Side-chain changes in a minibinder designed against a Cu-Zn superoxide dismutase

The starting design was a 65-residue minibinder that presented two helices to a surface, made mostly of loops, on a betaproteobacterial Cu-Zn superoxide dismutase. All structures and outcomes described here are computational predictions, untested by experiment.

Target sequence: MKQLVIGLAAIGLMAGCASNAGTGASTGAPAAGTSALATLAPKSGSNVQGTIKLLQQGDSRVAMAVDIAGLPPNGMFGFHVHEKGDCSSPDGMSAGGHFNPTGQPHGDPRSGPHHAGDIPMLQSDASGKAVGSIVLNGVTLTPGATSLVGRAVIVHAGMDDYKTQPTGNSGGRVACGVIVAN

Starting design: QRFHLTPKQLKQFQNVIKYQREKGVKTEEDKKEVFKNLNTFFEEELGEPLTEKELEEYFNKYIKQ

Structure prediction before any mutation:
């Protein structure tokens, strides 16, 4: 009469669940990645200014928190990282062309070929502010060929059509800021 | 030509040329757009625009075909 060996396995199933306040990764460690800041100053006689906070997210992903003001209300504006971290010229031309380490054509960074420095357009609200989050793939804040650190972010006066080479026909430069590692 | 393009700049120039050829040039306004895009490239990468003579030379050599 030894068939009483019991579904003690019933206890085995409890071992997995009972004592684990397996509250899941409740304390997501702060992103330990590199961060950066760009402080945008007006160019070409504009009033456009603000900040961009950048945070490395994984090996080749950068999150951008954008807070820009002084834009024309309810508009769309070209927005790019440029090769040279030099905002010294009054028109922002000292920053050179788009950051493009791989020789890709200008495009929509959300789909298809694009410059490493291509960013989705800024959109201003009725008060002339652009506030939001953007994620870039294929770029870093850590050292390397696709590093954004030491480059310049530029806001353009016009829309980016995501197709015209080399700049999407975005027009003049109305704000510039160097990306500085924190 | 008075410009020396690096290998990277040459790839970027080729992207500009390819776009213009694929878009096509049918009108004088299309030609003006070509000149604007060529000057944008040279001003941004090399610090100065093309002259009118150079614009015509580049257009005839690379685009008009």
């Amino acid at each position: 009469m030894k068939q009483l060996v019991i579904g003690l396995a019933a206890i085995g199933l409890m071992a997995g669940c009972a004592s684990n306040a397996g509250t899941g990764a409740s304390t997501g460690a702060p992103a330990a990645g590199t961060s950066a800041l760009a402080t945008l100053a007006p160019k070409s006689g504009s009033n456009v200014q603000g900040t961009i906070k950048l945070l490395q997210q994984g090996d080749s992903r950068v999150a951008m928190a954008v807070d820009i003001a002084g834009l024309p209300p309810n508009g769309m504006f070209g927005f790019h990282v440029h090769e040279k971290g030099d905002c010294s010229s009054p028109d922002g031309m000292s920053a050179g062309g788009h950051f493009n380490p791989t020789g890709q054509p200008h495009g929509d960074p959300r789909s298809g070929p694009h410059h490493a420095g291509d960013i989705p357009m800024l959109q201003s609200d009725a008060s002339g502010k652009a506030v939001g989050s953007i994620v870039l793939n294929g770029v870093t804040l850590t050292p390397g060929a696709t590093s954004l650190v030491g480059r310049a972010v530029i806001v353009h006066a016009g829309m980016d059509d995501y197709k015209t080479q080399p700049t999407g026909n975005s027009g003049g430069r109305v704000a510039c800021g160097v990306i500085v590692a924190n | 030509q008075r410009f020396h393009l690096t290998p990277k700049q040459l790839k970027q120039f080729q992207n500009v040329i390819k776009y213009q050829r694929e878009k096509g040039v049918k009108t004088e306004e299309d030609k003006k757009e070509v000149f604007k895009n060529l000057n944008t490239f040279f001003e941004e990468e090399l610090g100065e625009p093309l002259t009118e003579k150079e614009l015509e030379e580049y257009f005839n050599k690379y685009i008009k075909q």

On the binder's first helix, Lys8 formed a salt bridge with target Glu83, Lys11 and Asn15 met the target's Gly103–Pro105 loop, and Val16 and Tyr19 lay against its Lys163–Pro166 stretch. On the second, Lys36, Thr40, Glu43 and Glu44 reached target Asn169, Pro166, Met93 and Arg173, respectively. Every change below was made in the binder and compared with the parent sequence, the best design up to that point.

1. For the Tyr19Gln + Lys36Leu variant, predicted binding deteriorated sharply. Tyr19 had packed against target Lys163, Thr164 and Gln165 and hydrogen-bonded to Thr164, while Lys36 had bonded to target Asn169. The variant could not be placed reliably, and either the missing ring or the missing amine may have been responsible.

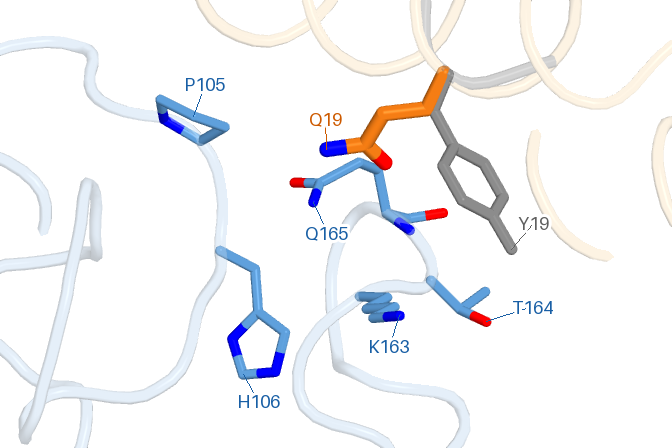
Tyr19Gln (old side chain gray, new orange) is overlaid on the parent pose near target Pro105, His106 and Lys163–Gln165 (blue). Here and below, any dashes link polar atoms that lie close in one sampled model; a bond that most other predictions lack is treated as absent in the text.

2. When the Lys36Arg variant was compared with the parent sequence, its predicted binding was judged far worse. Arginine preserved the charge, yet no dependable pose emerged. Its bulkier tip may have fitted poorly where lysine had bonded to target Asn169.

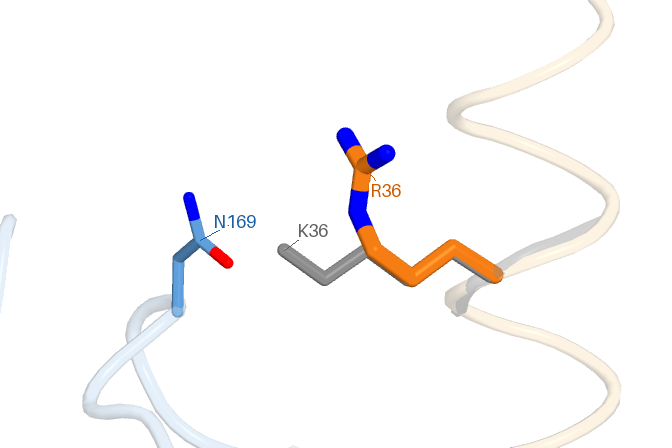
Lys36Arg is overlaid on the parent pose beside target Asn169.

3. Introduced into the parent sequence, Lys11Tyr + Tyr19Trp produced a large loss in predicted binding. Lys11 had rested on target Gly103, and Tyr19 on target Lys163–Gln165. The resulting pose was uncertain, perhaps because one or both new rings were too large.

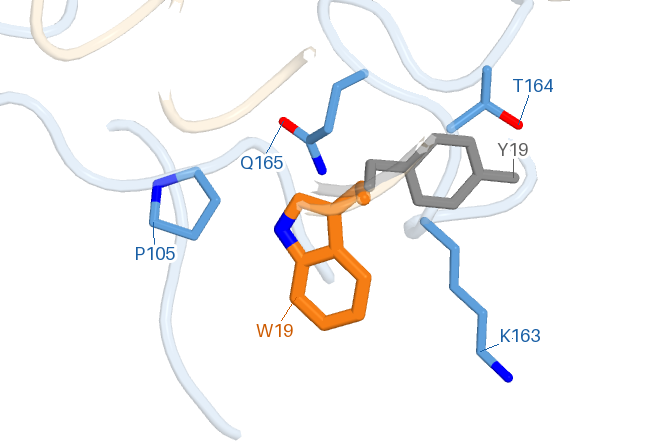
Tyr19Trp is overlaid on the parent pose near target Pro105 and Lys163–Gln165.

4. For Lys11Leu + Glu45Arg, the computed result was a severe loss of binding relative to the parent sequence. One change removed a positive charge beside target Gly103, and the other reversed the charge of a residue that only grazed target Gly97. No reliable complex was obtained, and their effects could not be separated.

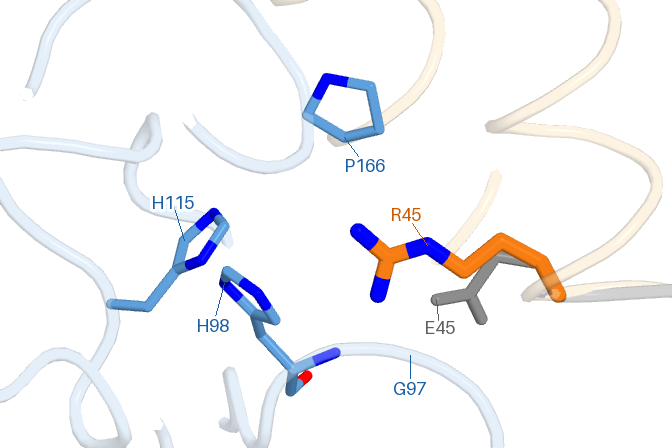
Glu45Arg is overlaid on the parent pose near target Gly97, His98, His115 and Pro166.

5. With Tyr19Glu + Glu33Lys, binding was predicted to deteriorate greatly. An acid replaced the ring covering target Lys163–Gln165, while the charge reversal affected a residue with only marginal contact to target Thr164. Lost aromatic packing was a plausible, though not isolated, cause of the poorly defined pose.

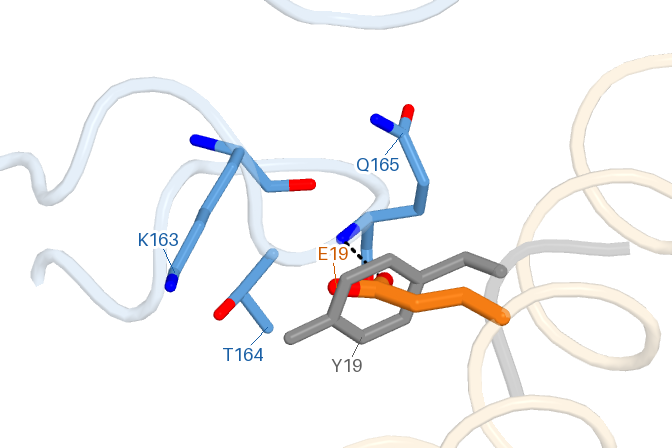
Tyr19Glu is shown with target Lys163, Thr164 and Gln165.

6. The modelled binding of Phe41Tyr was judged much worse than that of the parent sequence. Phe41 had scarcely touched target Pro166, so the contacts did not explain why one added hydroxyl left the placement uncertain.

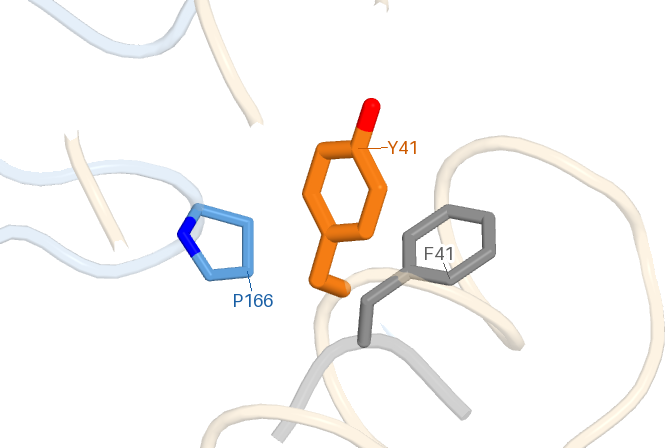
Phe41Tyr is shown with target Pro166.

7. Introducing Asn37Arg + Glu44Leu caused a steep fall in predicted binding. Asn37 had brushed target Thr164–Pro166, whereas Glu44 had packed on target Gly97 and paired with Arg173. Leucine cannot form that salt bridge, and arginine added bulk; either might explain the lack of a credible pose.

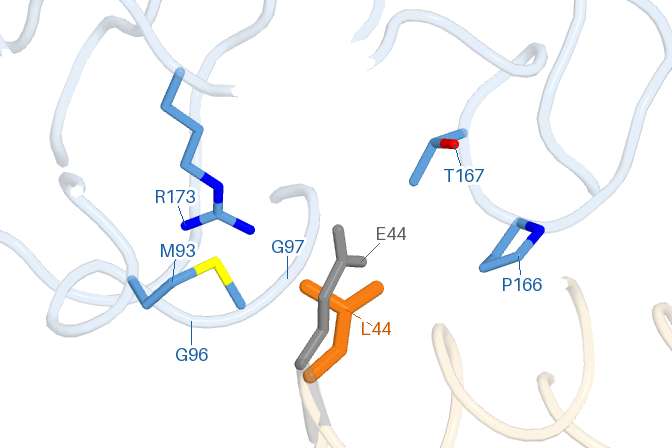
Glu44Leu is overlaid on the parent pose near target Gly97, Pro166 and Arg173.

8. For Gln12Met + Glu44Asp, the result was a gain in predicted binding. Where Gln12 had barely reached target Asn100, methionine packed against both Asn100 and Gly103. The shorter Asp44 kept the Gly97 packing and Arg173 salt bridge and added a backbone-to-backbone hydrogen bond with target Gly97. The pose shifted, and binder Lys8 gained a bond to the backbone of target Asn100. A closer fit seemed likely, although neither change could be credited alone. This variant became the parent sequence.

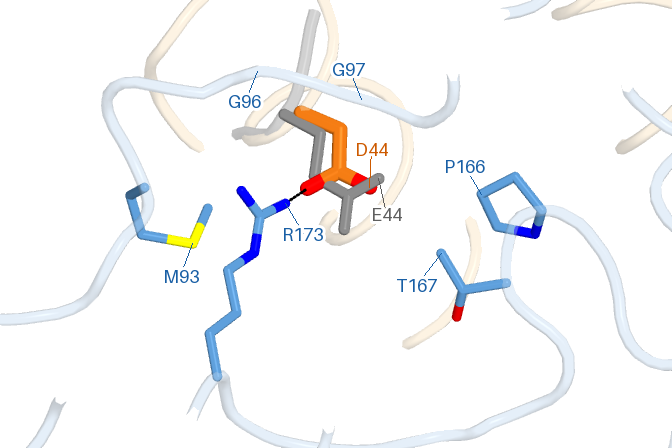
Glu44Asp is shown with target Met93, Gly96, Gly97, Pro166, Thr167 and Arg173.

9. For Gln20His, predicted binding remained essentially unchanged. Neither side chain made steady contact with the target, although the pose moved and binder Asn37 gained a hydrogen bond to the backbone of target Gln165. The change was not retained.

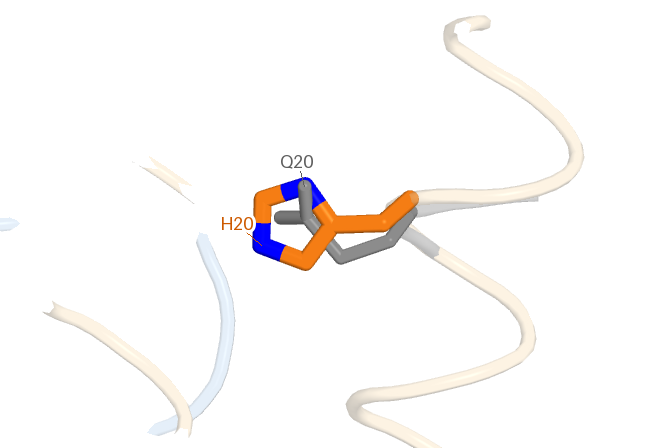
Gln20His is shown with no target residue close enough to be drawn.

10. Against the parent sequence, Asn15Asp was judged far worse in computed binding. Asn15 had donated a hydrogen bond to the backbone of target Gly103 and packed on Pro105. The variant found no convincing pose, possibly because it placed a negative charge against a backbone carbonyl and a nonpolar ring.

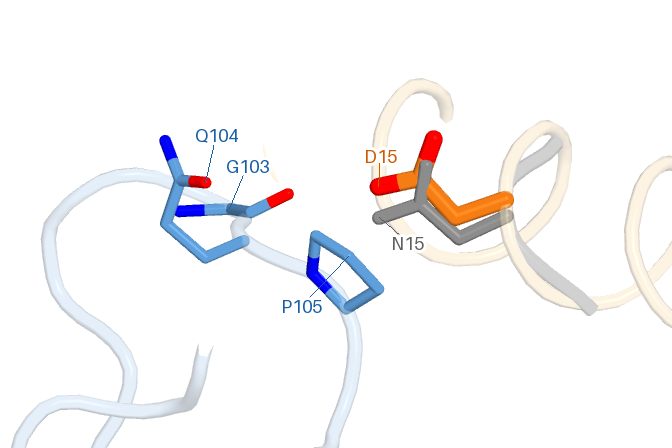
Asn15Asp is overlaid on the parent pose beside target Gly103, Gln104 and Pro105.

11. Placed in the parent sequence, Val16Ala produced a large drop in predicted binding. Valine had packed against target Gln165 and Pro166. Alanine's single methyl group probably left this space underfilled, and the binder's position became uncertain.

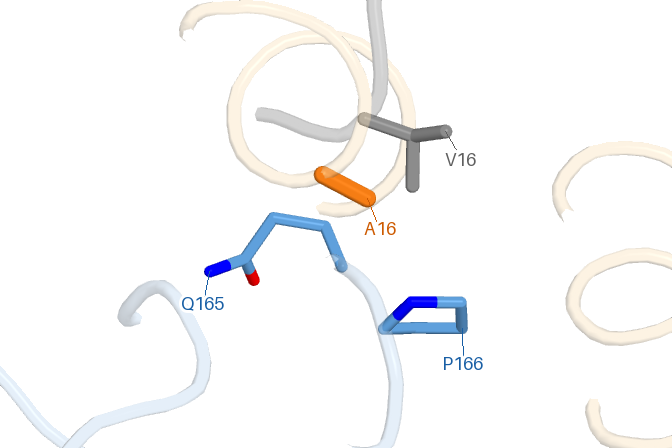
Val16Ala is overlaid on the parent pose beside target Gln165 and Pro166.

12. For Gln9Tyr, the modelled result was a major loss of binding. Gln9 had no persistent target contact, so the interface offered no clear reason why the variant lacked a reliable pose.

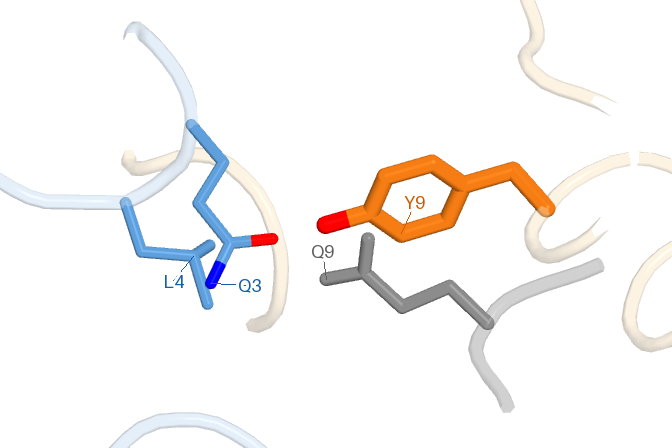
Gln9Tyr is overlaid on the parent pose near target Gln3 and Leu4.

13. With Tyr19Gln + Asp44Gln, predicted binding deteriorated markedly. The variant gave up both the ring on target Lys163–Gln165 and the charge that paired with target Arg173. Either loss could have accounted for its ill-defined placement.

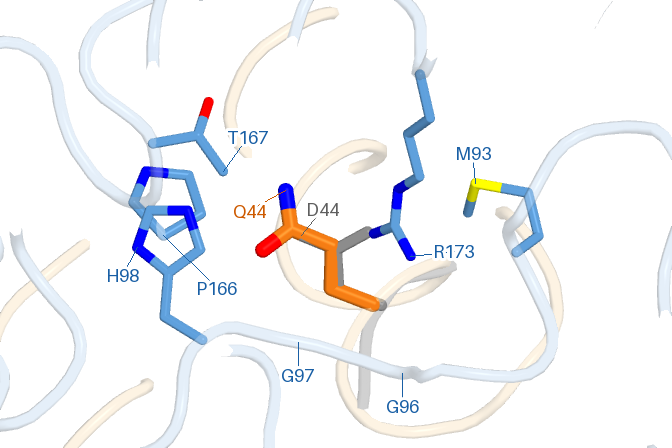
Asp44Gln is overlaid on the parent pose near target Gly97, Pro166 and Arg173.

14. Compared with the parent sequence, Asn15Ile was judged better in predicted binding. Isoleucine gave up the hydrogen bond to target Gly103 but, in a shifted pose, packed against Gln104, Pro105 and Gln165, spanning two target segments. Together with the aspartate result, this suggested that the site favored nonpolar packing and tolerated negative charge poorly. The variant became the parent sequence.

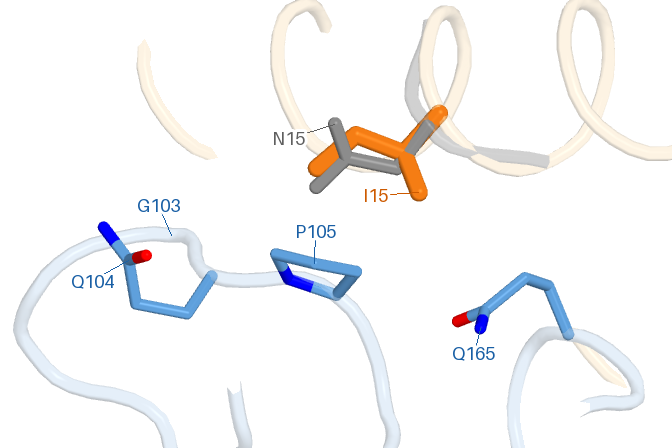
Asn15Ile is shown with target Gly103, Gln104, Pro105 and Gln165.

15. Introducing Lys8Asn + Glu43Val brought a large loss in computed binding, with no trustworthy pose. Lys8 had bonded to the backbone of target Asn100, which the shorter asparagine may not have reached. Glu43 only skimmed target Met93, but valine suits helices poorly and may also have contributed.

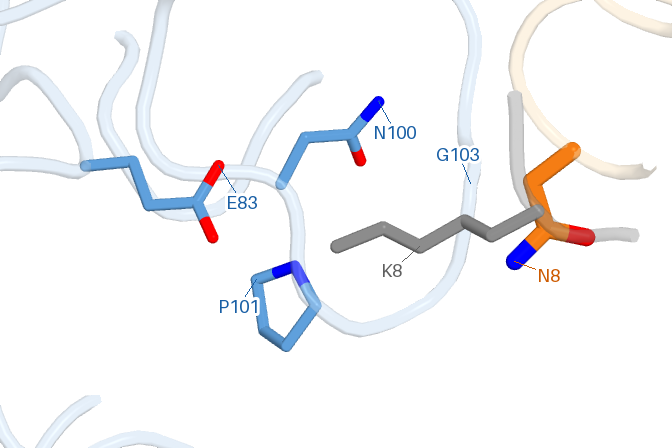
Lys8Asn is overlaid on the parent pose near target Glu83, Asn100, Pro101 and Gly103.

16. For Gln20His, now in the parent sequence carrying Ile15, the result was a gain in predicted binding. Gln20 had lightly touched target Gln165, and histidine hydrogen-bonded to its backbone. Binder Asn37 also packed on target Gln165 and Pro166 and bonded to Asn169, while binder Lys36 lost its bond to that residue. The shift accompanying Ile15 had probably brought position 20 within reach, making a previously neutral change useful. This variant became the parent sequence.

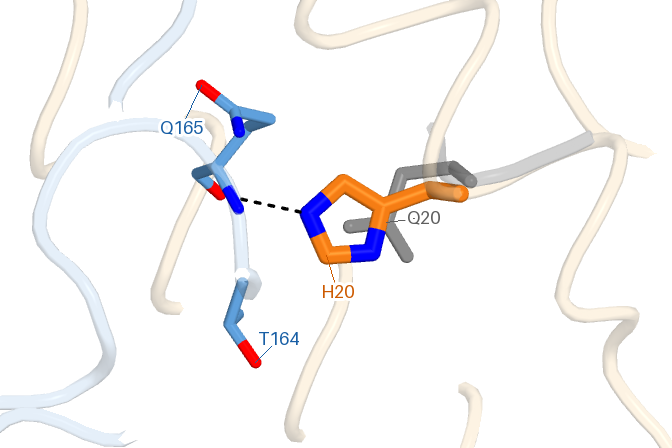
Gln20His is shown with target Thr164 and Gln165.

17. For Lys8Met + Phe41Tyr, predicted binding worsened drastically and the pose was unresolved. Lys8 had packed on target Pro101 and made a hydrogen bond to the Asn100 backbone that methionine could not reproduce. However, Phe41Tyr, at the fringe of target Pro166, had been damaging alone, so the cost of Lys8Met remained unknown.

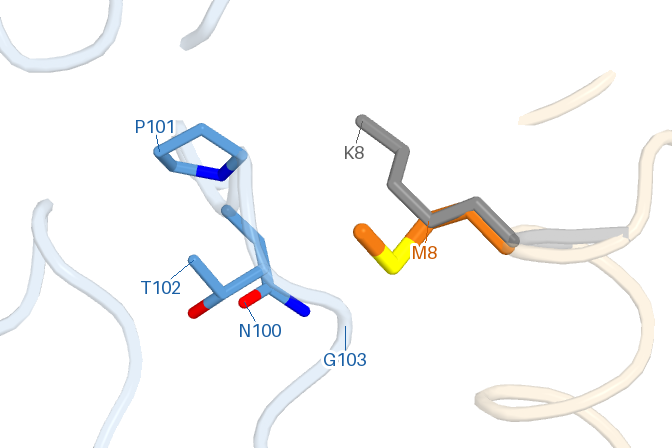
Lys8Met is overlaid on the parent pose beside target Asn100, Pro101, Thr102 and Gly103.

18. The computed binding of Lys11Leu was judged far worse than that of the parent sequence. Leucine still packed on target Gly103 but lacked lysine's hydrogen bond to the Thr102 backbone. The pose shifted, and binder Met12 lost its packing on Gly103, suggesting that the lysine helped hold the first helix against this loop.

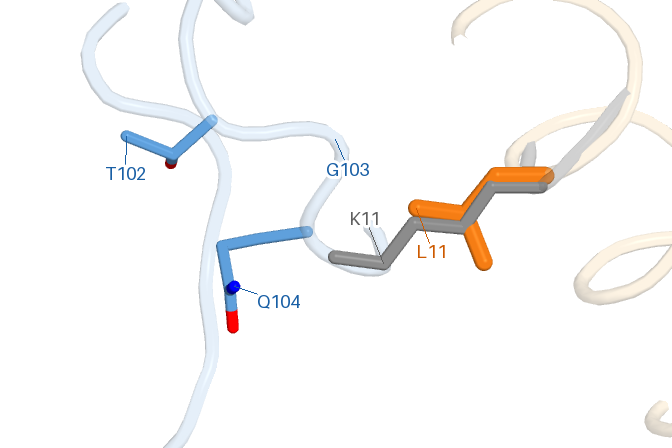
Lys11Leu is shown with target Thr102, Gly103 and Gln104.

The best design overall was variant 16, carrying Gln12Met + Asn15Ile + Gln20His + Glu44Asp. It had a confidently modelled interface and was predicted to bind far better than the starting design.

Final design: QRFHLTPKQLKMFQIVIKYHREKGVKTEEDKKEVFKNLNTFFEDELGEPLTEKELEEYFNKYIKQ

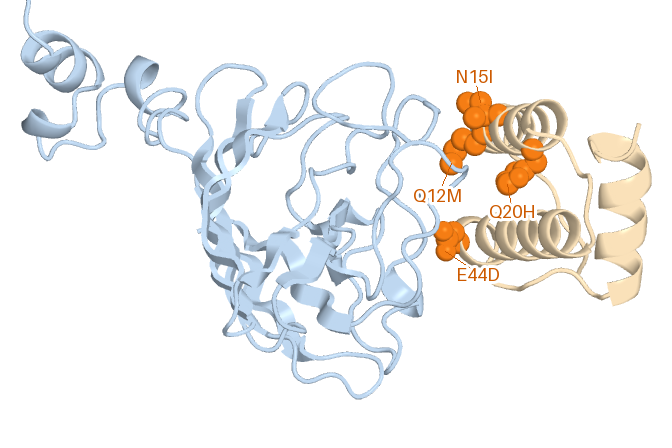
The final complex is shown with the target pale blue, the binder pale orange and side chains differing from the start as orange spheres.

For this target, the predictions favored hydrogen bonds to exposed loop backbone around a nonpolar center. Binder Lys8 and Lys11 bonded to the target backbone at Asn100 and Thr102, and His20 did so at Gln165 once the pose allowed it. Met12, Ile15 and Val16 supplied packing against target Gly103, Pro105, Gln165 and Pro166. Tyr19 covered target Lys163–Gln165, although it was only ever replaced alongside another change. On the second helix, binder Asn37 bonded to target Asn169, Thr40 and Glu43 rested on target Pro166 and Met93, and an acid at position 44 paired with target Arg173.

The predictions disfavored leucine at binder position 11, aspartate at 15, alanine at 16 and arginine at 36, as well as every combination that removed Lys8, Tyr19 or the acid at 44. Tyrosine at 9 or 41 was also costly, so a position with little target contact was not necessarily free to vary.